Designing an antibody Fv against nuclear transport factor 2

A lysine at the start of a strand was the most distinctive residue of this site on nuclear transport factor 2 from Leptospira vanthielii, and both chains of the starting antibody Fv met it. Around it lay a loop bearing a glutamate, further charged side chains and several hydrophobic patches.

Target sequence: MKIPKIAETLIQASNERDVEMYLSCFTQNAIYADIGEKETVVGKKAIEKNFREMKYEVHTEPTHIEETSDKITMKVKATGNFKGSPLHFEYQIKLQSGLIQDLKIDLI

Starting Fv: VH: QVQLVQSGAEVRKPGASVKVSCKASGDTSGSILASWVRQAPGQGLEWMGSINLIFDYTAYAQKFQGRVTITADESTSTAYMELSSLRSEDTAIYYCARDSPGVSSMVSWGKGTLVTVSS VL: DIQMTQSPSTLSASIGDRVTITCRASEGVLDLLAWYQQKPGKAPKLLIYKASNLASGAPSRFSGSGSGTDFTLTISSLQPDDFATYYCQQNASPPLTFGGGTKLEIK

In silico complex, binder last:
């Protein structure tokens, strides 16, 4: 499966818990929304706080991807120490200048 | 399709507590949130709180923080809302609601439970 | 907390009219906004989710638009069944606040 570089970097950084690599994927004023959790944060500082405060061990692997010029829709399988593991999510990524401007995560 | 059946009307005195139940039937797989919304007579809808059915945490509106407890029992597919230190202004219809995958909004609603608080 | 300002609070219209109702969020909520219809004595019913998606069982004359802070519910040709109160709700962050409602009345 061919994965856009920005999405591959995002998944790798998340799985490795690499804060610098993770934040490098986003624009300065990016919006991160976990739709199921009703959690929406704006800007790298808030995204960093949200990333550092993750209380679950989660491994994420892409299972399907669709790409247009400025959007990536990526289905993922998340395995971890949370109830109901594994769960499946859809990442809806909007790009600006090659970086993530919006990331929405929806349980499917 | 999910159907939500709520417990019956309640009458309480100020200072008491009330616990309302909401039993789900049908295909409950995929629901993420169970939510409680109230409506005082002649007033709008007011979100009280929700319980995340996957990760087992709750969120409450600030005005109810410390007085409301929302719980769920998976074995009976039943959510509960308990409101303590009741006041006359807590007189309202209390609705339960659930989302479904991909919708992220309250797609299923109970018929409501009238709670009357009077001295 | 994200405040949801809904207008008008009351709207009088005739059967066949095109009706618009607006909802404004105090902070950006992306497209995470729902519209509900409520008739007297009944529970709310979901009409629109994620700003523009028609809920299952909702009539096709209902449509939603907007993103960020400004949202609109439109009824293209008002029917007798549409006289009700309409609420918006943001689903982006708790508290999951509702607008104050719009009562749609027969003219």
């Amino acid at each position: 499966m061919k994965i856009p570089k920005i999405a591959e970097t995002l998944i790798q950084a998340s799985n490795e818990r690499d804060v610098e690599m993770y934040l490098s994927c986003f624009t300065q004023n990016a919006i991160y929304a976990d739709i199921g959790e009703k959690e929406t944060v704006v800007g790298k500082k808030a995204i960093e706080k949200n990333f550092r405060e993750m209380k679950y061990e989660v491994h994420t692997e892409p299972t399907h991807i669709e790409e247009t010029s400025d959007k990536i829709t990526m289905k993922v399988k998340a395995t971890g120490n949370f109830k109901g593991s594994p769960l499946h999510f859809e990442y809806q990524i909007k790009l600006q200048s090659g970086l993530i401007q919006d990331l929405k995560i929806d349980l499917i | 399709q999910v159907q939500l059946v709520q417990s019956g009307a309640e009458v309480r005195k100020p200072g008491a507590s009330v616990k309302v139940s909401c039993k789900a039937s049908g295909d409950t797989s995929g629901s993420i949130l169970a939510s409680w919304v109230r409506q005082a007579p002649g007033q709008g809808l007011e979100w009280m709180g929700s319980i995340n059915l996957i990760f087992d945490y709750t969120a409450y509106a600030q005005k109810f923080q410390g007085r409301v407890t929302i719980t769920a029992d998976e074995s009976t597919s039943t959510a509960y809302m308990e409101l303590s230190s009741l006041r006359s202004e807590d007189t309202a219809i209390y609705y339960c609601a659930r989302d479904s995958p991909g919708v992220s909004s309250m797609v299923s609603w109970g018929k409501g439970t009238l709670v009357t608080v009077s001295s | 907390d994200i405040q949801m300002t809904q207008s008008p609070s009351t709207l009088s219209a005739s059967i066949g009219d095109r009706v618009t109702i607006t909802c404004r969020a105090s902070e950006g909520v992306l497209d995470l906004l729902a519209w509900y219809q409520q008739k007297p004595g009944k529970a709310p019913k979901l009409l629109i989710y994620k700003a523009s998606n028609l809920a299952s069982g909702a009539p096709s004359r209902f449509s939603g638009s907007g993103s960020g802070t400004d949202f609109t519910l439109t009824i293209s040709s008002l029917q007798p069944d549409d006289f009700a109160t309409y609420y918006c709700q943001q689903n982006a962050s708790p508290p999951l606040t509702f607008g104050g409602g719009t009562k749609l009345e027969i003219k």

All structures and binding outcomes described here were computed, not measured. Numbering runs sequentially along each chain and follows no antibody scheme. Binder residues are marked VH or VL, and all others belong to the target. Each variant was made from the running best, initially the starting Fv, and its changes were carried forward only if it did better.

1. The binder with VH Y57L and VL A92L was predicted to be a far weaker hit than the running best. VH Tyr57 had lain against Glu37 and hydrogen-bonded to it, while the backbone of VL Ala92 had bonded to Glu39 and Thr40. The variant could not be placed reliably on the target. Leucine lacks tyrosine's hydroxyl and is bulkier than alanine, so either change could have been responsible.

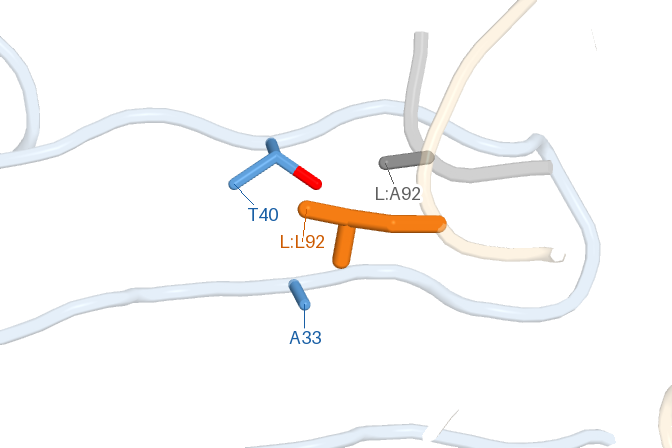
VL A92L is shown near target Ala33 and Thr40, with the old side chain gray, the new one orange and target residues blue. These views use one predicted model apiece and draw its polar contacts as dashes; the text goes by what most predictions agree on, which may be fewer bonds.

2. With VH S104Y, predicted binding went down sharply. VH Ser104, in CDR-H3, had made a backbone hydrogen bond to Lys38. A rigid aromatic ring may have fitted poorly here, but no dependable structure emerged to confirm that.

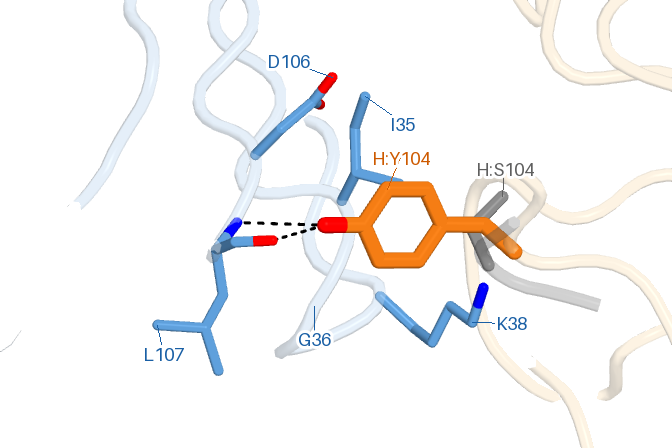
VH S104Y is shown among target Ile35, Lys38, Asp106 and Leu107.

3. The pair VL L30F and VL L32G was computed to be strongly affinity-reducing. In CDR-L1, VL Leu30 had rested on Ile31 and Lys104, and VL Leu32 had covered Ile35. The variant's position on the target was uncertain. Enlarging one leucine and removing the other's side chain plausibly spoiled a hydrophobic fit, though the effects could not be separated.

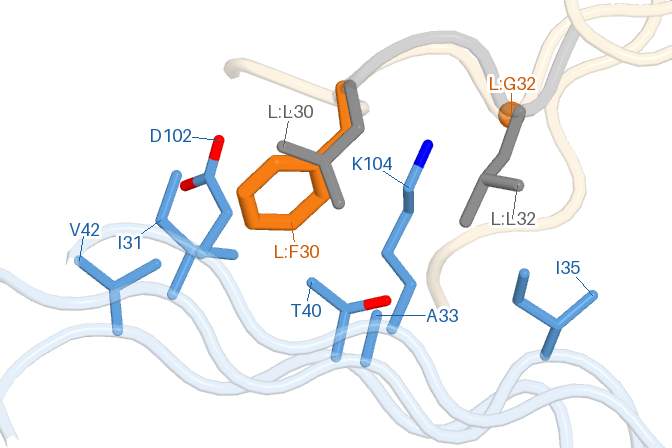
VL L30F and VL L32G are laid onto the earlier design's pose, near target Ile31, Ile35 and Lys104.

4. In the VH S104R variant, modelled recognition of the target improved over the running best. Arginine kept the backbone bond to Lys38, packed against Ile35 and Asp106, formed a salt bridge with Asp106 and hydrogen-bonded to the Leu107 backbone. Its long, flexible stem and charged tip apparently outweighed losses elsewhere: the VL Lys50 salt bridge to Asp106, the VH Asn52 bond to Glu37 and the VH Leu53 bond to Lys83. This became the running best.

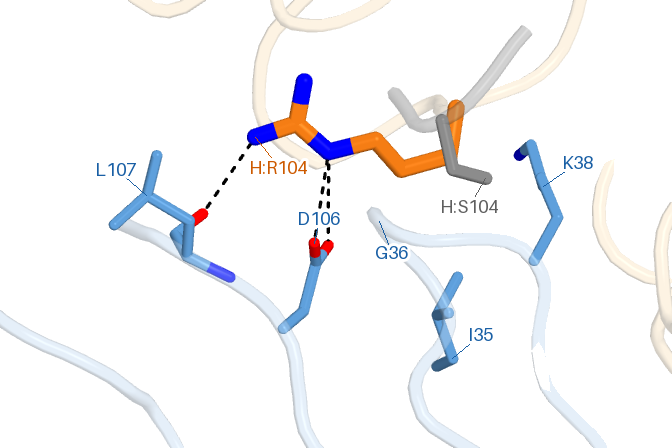
VH S104R is shown with target Ile35, Lys38, Asp106 and Leu107.

5. For VH I32P with VH R104S, the prediction was impaired binding. VH Pro32 kept the isoleucine's contact with Leu107 but not with Gly36. VH Ser104 hydrogen-bonded to Asp106 but lacked the arginine's salt bridge and packing. Losing arginine probably mattered, given variant 4, although proline may have contributed.

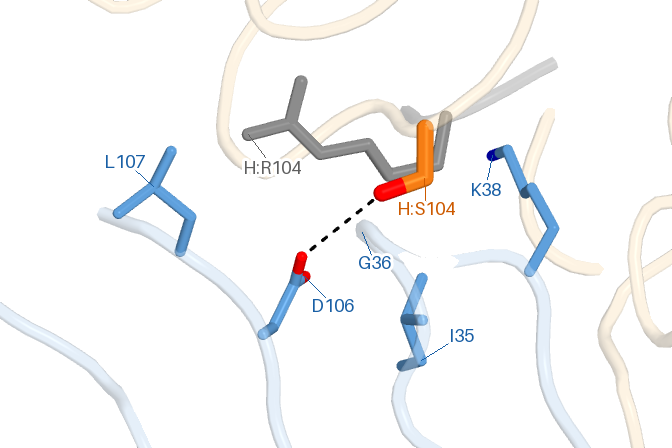
VH R104S is shown beside target Ile35, Lys38, Asp106 and Leu107.

6. The binder with VH I32K was a weaker predicted hit than the running best. The new CDR-H1 lysine still touched Gly36 and made a salt bridge with Glu37, but gave up Leu107. Hydrophobic contact seemed worth more here than an added charge pair, which must repay the cost of shedding water.

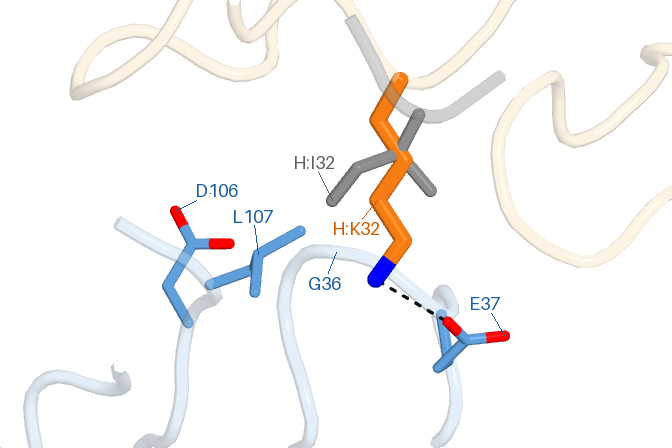
VH I32K is shown with target Gly36, Glu37, Asp106 and Leu107.

7. With VH F55L and VH Y57H, predicted binding stayed about where it was. In CDR-H2, VH Phe55 had packed against Glu37 and Phe82, whereas leucine only grazed Glu37 and Tyr56. VH His57 lost the tyrosine's packing but kept a hydrogen bond to Glu37, and VH Asn52 regained its own. These polar contacts may have offset the reduced packing. Neither change was kept.

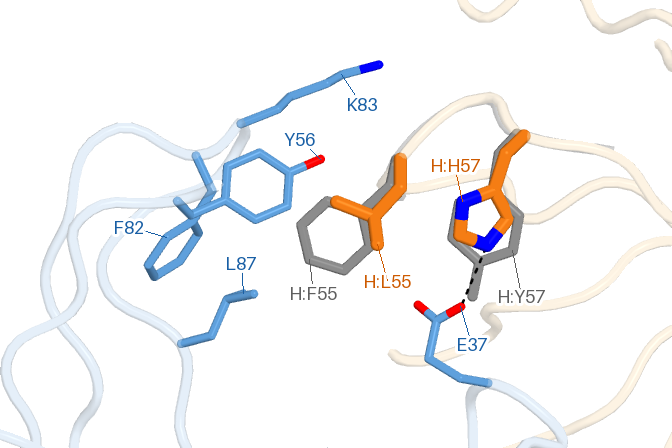
VH F55L and VH Y57H are shown near target Glu37, Tyr56 and Phe82.

8. VL P94T was predicted to be affinity-enhancing. In CDR-L3, threonine preserved the proline's packing against Lys38 and added a backbone-to-backbone hydrogen bond with it. Proline has no amide hydrogen to donate, so freeing the backbone was a likely reason for the gain. The VH Asn52 bond to Glu37 also returned, and this variant became the running best.

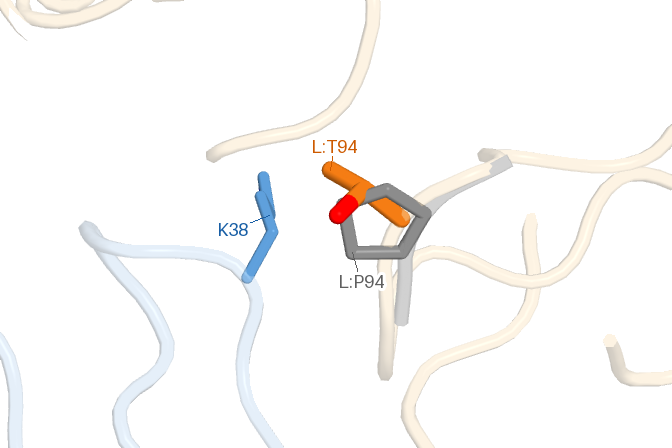
VL P94T is shown beside target Lys38.

9. In the variant with VH I54H, VH Y57H, VL S93A and VL L96I, computed recognition was far poorer than in the running best. VH His54 lay more closely against Leu87 and Leu107, and VL Ile96 still met Lys38. However, VH His57 bonded to Glu37 without the tyrosine's packing or its bond to target Lys55, and VL Ala93 lost the serine's bond to the Thr40 backbone. VH Phe55 and VL Thr94 also lost packing. No single change could be blamed.

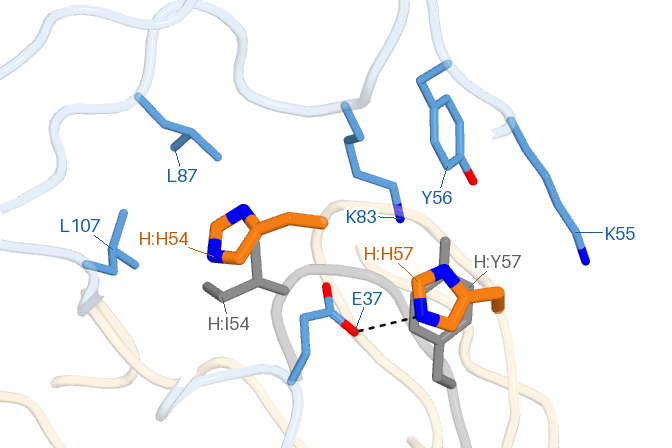
VH Y57H and VH I54H are shown with target Glu37, Lys55, Leu87 and Leu107.

10. For VH L33F, the prediction was essentially unaltered binding. The larger CDR-H1 side chain kept the contact with Lys38 and extended to Gly36 and Glu37. Touching more of the target brought no evident benefit, and the change was not kept.

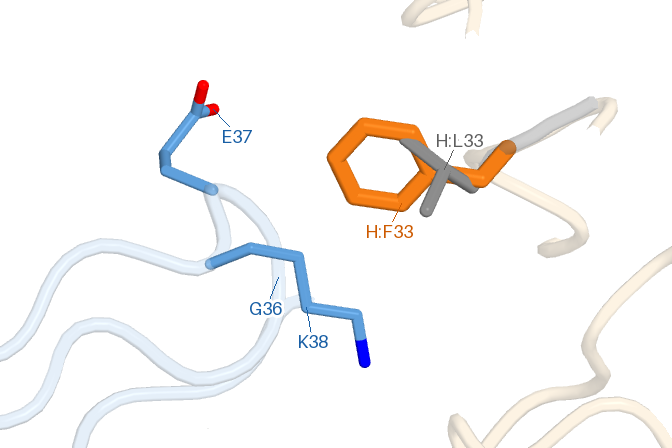
VH L33F is shown near target Gly36, Glu37 and Lys38.

11. The binder with VH R104S and VL T94I was modelled as a far weaker hit than the running best. VL Ile94 reproduced the threonine's contacts with Lys38, but VH Ser104 lost the arginine's hold on Ile35, Asp106 and Leu107, and the Fv shifted on the target. The contacts pointed toward the missing arginine without excluding an effect of isoleucine.

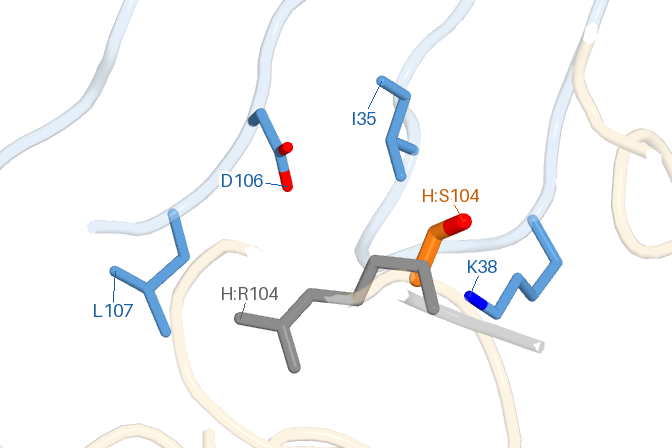
VH R104S is shown with target Ile35, Lys38, Asp106 and Leu107.

12. With VL S93I, predicted binding went down. Serine had hydrogen-bonded to the Thr40 backbone, whereas isoleucine merely brushed Lys38 and Thr40. Neighbouring VL Ala92 also lost its backbone pairing with Thr40, suggesting that the branched side chain disturbed how CDR-L3 lay along this strand.

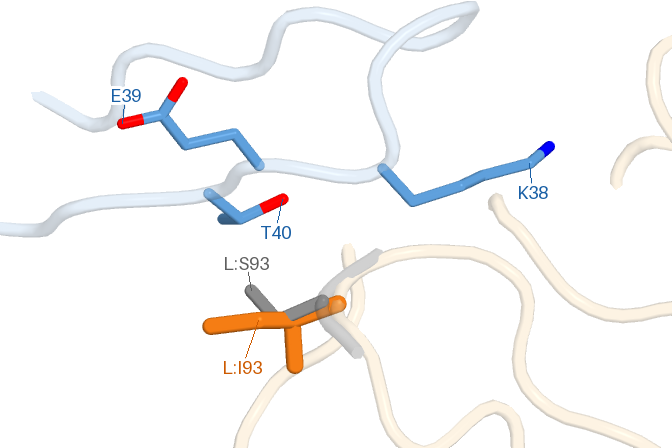
VL S93I is shown beside target Lys38, Glu39 and Thr40.

13. The pair VH V103I and VL V29I was computed to be roughly affinity-neutral. Neither position, in CDR-H3 and CDR-L1 respectively, touched the target consistently before or after. These conservative changes were not carried forward.

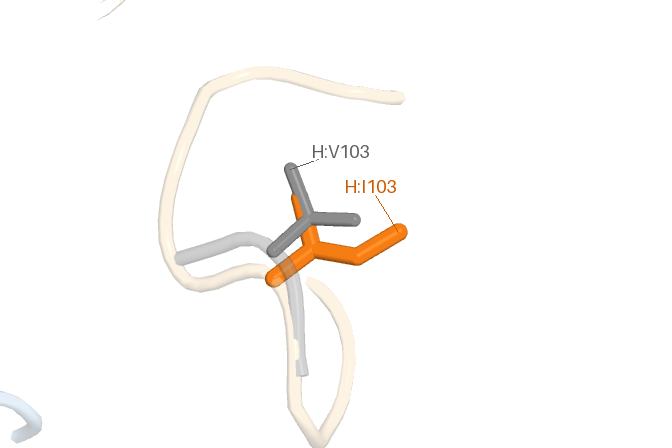
VH V103I is shown with no target residue close enough to be drawn.

14. In the variant with VH M106L, VL V29I, VL A55Q and VL N91Q, predicted recognition improved over the running best. In CDR-L3, VL Asn91 had scarcely reached Lys38, and the longer glutamine hydrogen-bonded to it. The other changed positions made no lasting target contact. The new bond was the most visible explanation, but indirect effects on loop shape remained possible. All four changes entered the running best.

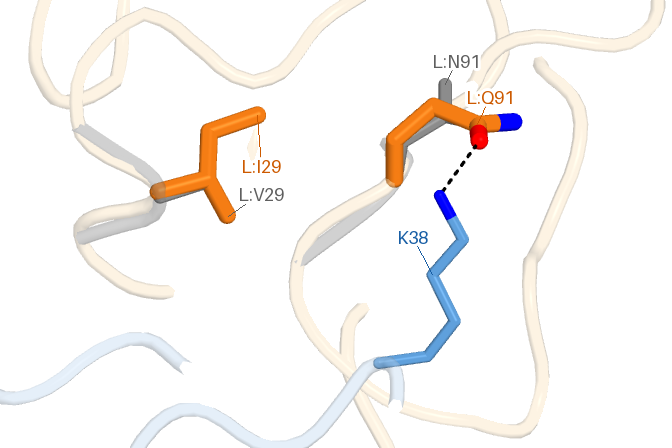
VL N91Q and VL V29I are shown with target Lys38.

15. For VH L33G with VL Q91D, the prediction was improved binding. VH Gly33 gave up the leucine's contact with Lys38, and VL Asp91 packed against that lysine in place of the glutamine's hydrogen bond. The contacts alone did not explain the gain. A negative charge near Lys38 may have helped, although no salt bridge appeared and neither change was tested alone. This became the running best.

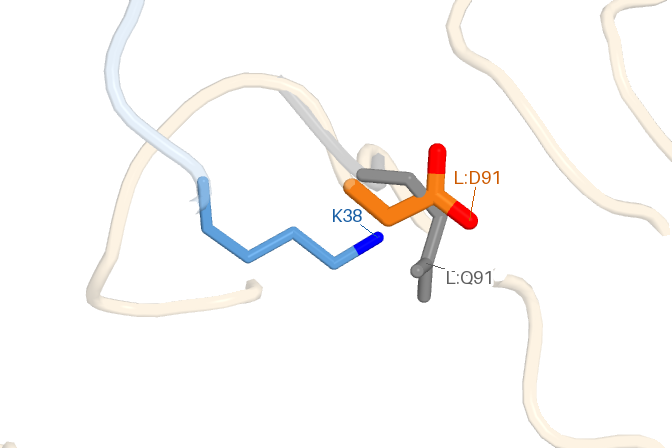
VL Q91D is shown beside target Lys38.

16. The binder with VL S93K was predicted to be a hit comparable to the running best. Lysine lost the serine's bond to the Thr40 backbone and only skimmed Lys38 and Thr40, while VL Thr94 gained packing against Lys38. The serine's bond thus seemed dispensable here, perhaps because VL Ala92 kept the backbone pairing lost in variant 12. Serine was retained.

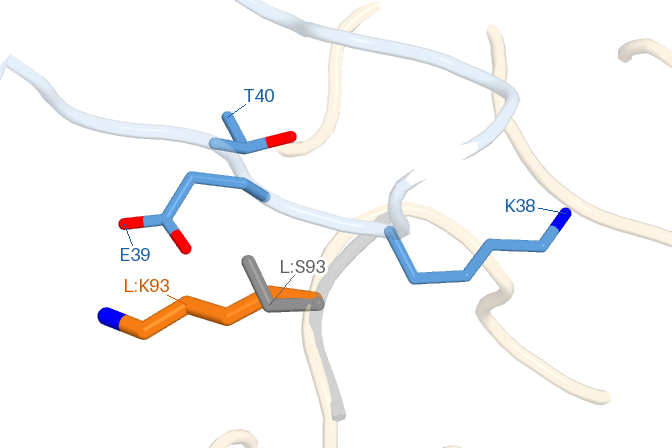
VL S93K is shown near target Lys38, Glu39 and Thr40.

17. With VH I54E, predicted binding went down. Glutamate still lay against Leu107, but VH Ile32 lost Gly36 and Leu107, and VH Asn52 lost its bond to Glu37. New packing by VH Phe55 and VL Ala92 evidently did not compensate. A charge beside this hydrophobic patch may have unsettled the neighbouring loops.

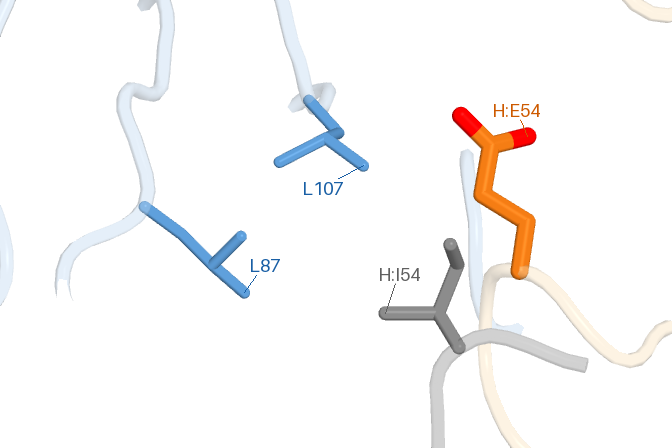
VH I54E is shown with target Leu87 and Leu107.

The best design overall was variant 15, which had a confidently modelled interface and was predicted to bind far better than the start. Relative to the starting Fv, it carried VH L33G, S104R and M106L, and VL V29I, A55Q, N91D and P94T.

Final Fv: VH: QVQLVQSGAEVRKPGASVKVSCKASGDTSGSIGASWVRQAPGQGLEWMGSINLIFDYTAYAQKFQGRVTITADESTSTAYMELSSLRSEDTAIYYCARDSPGVRSLVSWGKGTLVTVSS VL: DIQMTQSPSTLSASIGDRVTITCRASEGILDLLAWYQQKPGKAPKLLIYKASNLQSGAPSRFSGSGSGTDFTLTISSLQPDDFATYYCQQDASTPLTFGGGTKLEIK

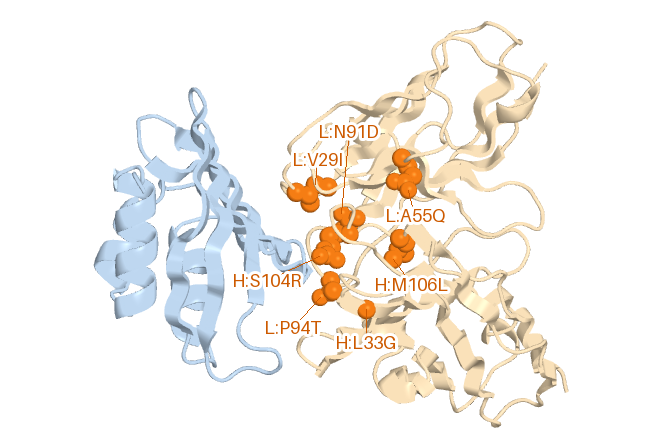
The whole final complex is shown with the target pale blue, the binder pale orange and side chains that differ from the start as orange spheres.

The predictions favored a binder that surrounded Lys38 and reached across to Asp106. The clearest support, from single changes, was for arginine at VH 104, combining a salt bridge with packing against Ile35, and for threonine at VL 94, whose backbone could bond to Lys38. Aspartate at VL 91 and glycine at VH 33 were favored as a pair. Isoleucines at VH 32 and VH 54 suited the surface around Leu107, and serine or lysine was acceptable at VL 93. Less direct evidence, from combined changes, supported keeping alanine at VL 92, leucines at VL 30 and VL 32, and a hydrogen-bonding partner for Glu37 at VH 57.

The predictions disfavored tyrosine or a return to serine at VH 104, lysine at VH 32, glutamate at VH 54 and isoleucine at VL 93. Overall, they favored adding polar contacts while preserving the hydrophobic cover around Leu107 and the backbone pairing of CDR-L3 with the strand from Lys38 to Thr40.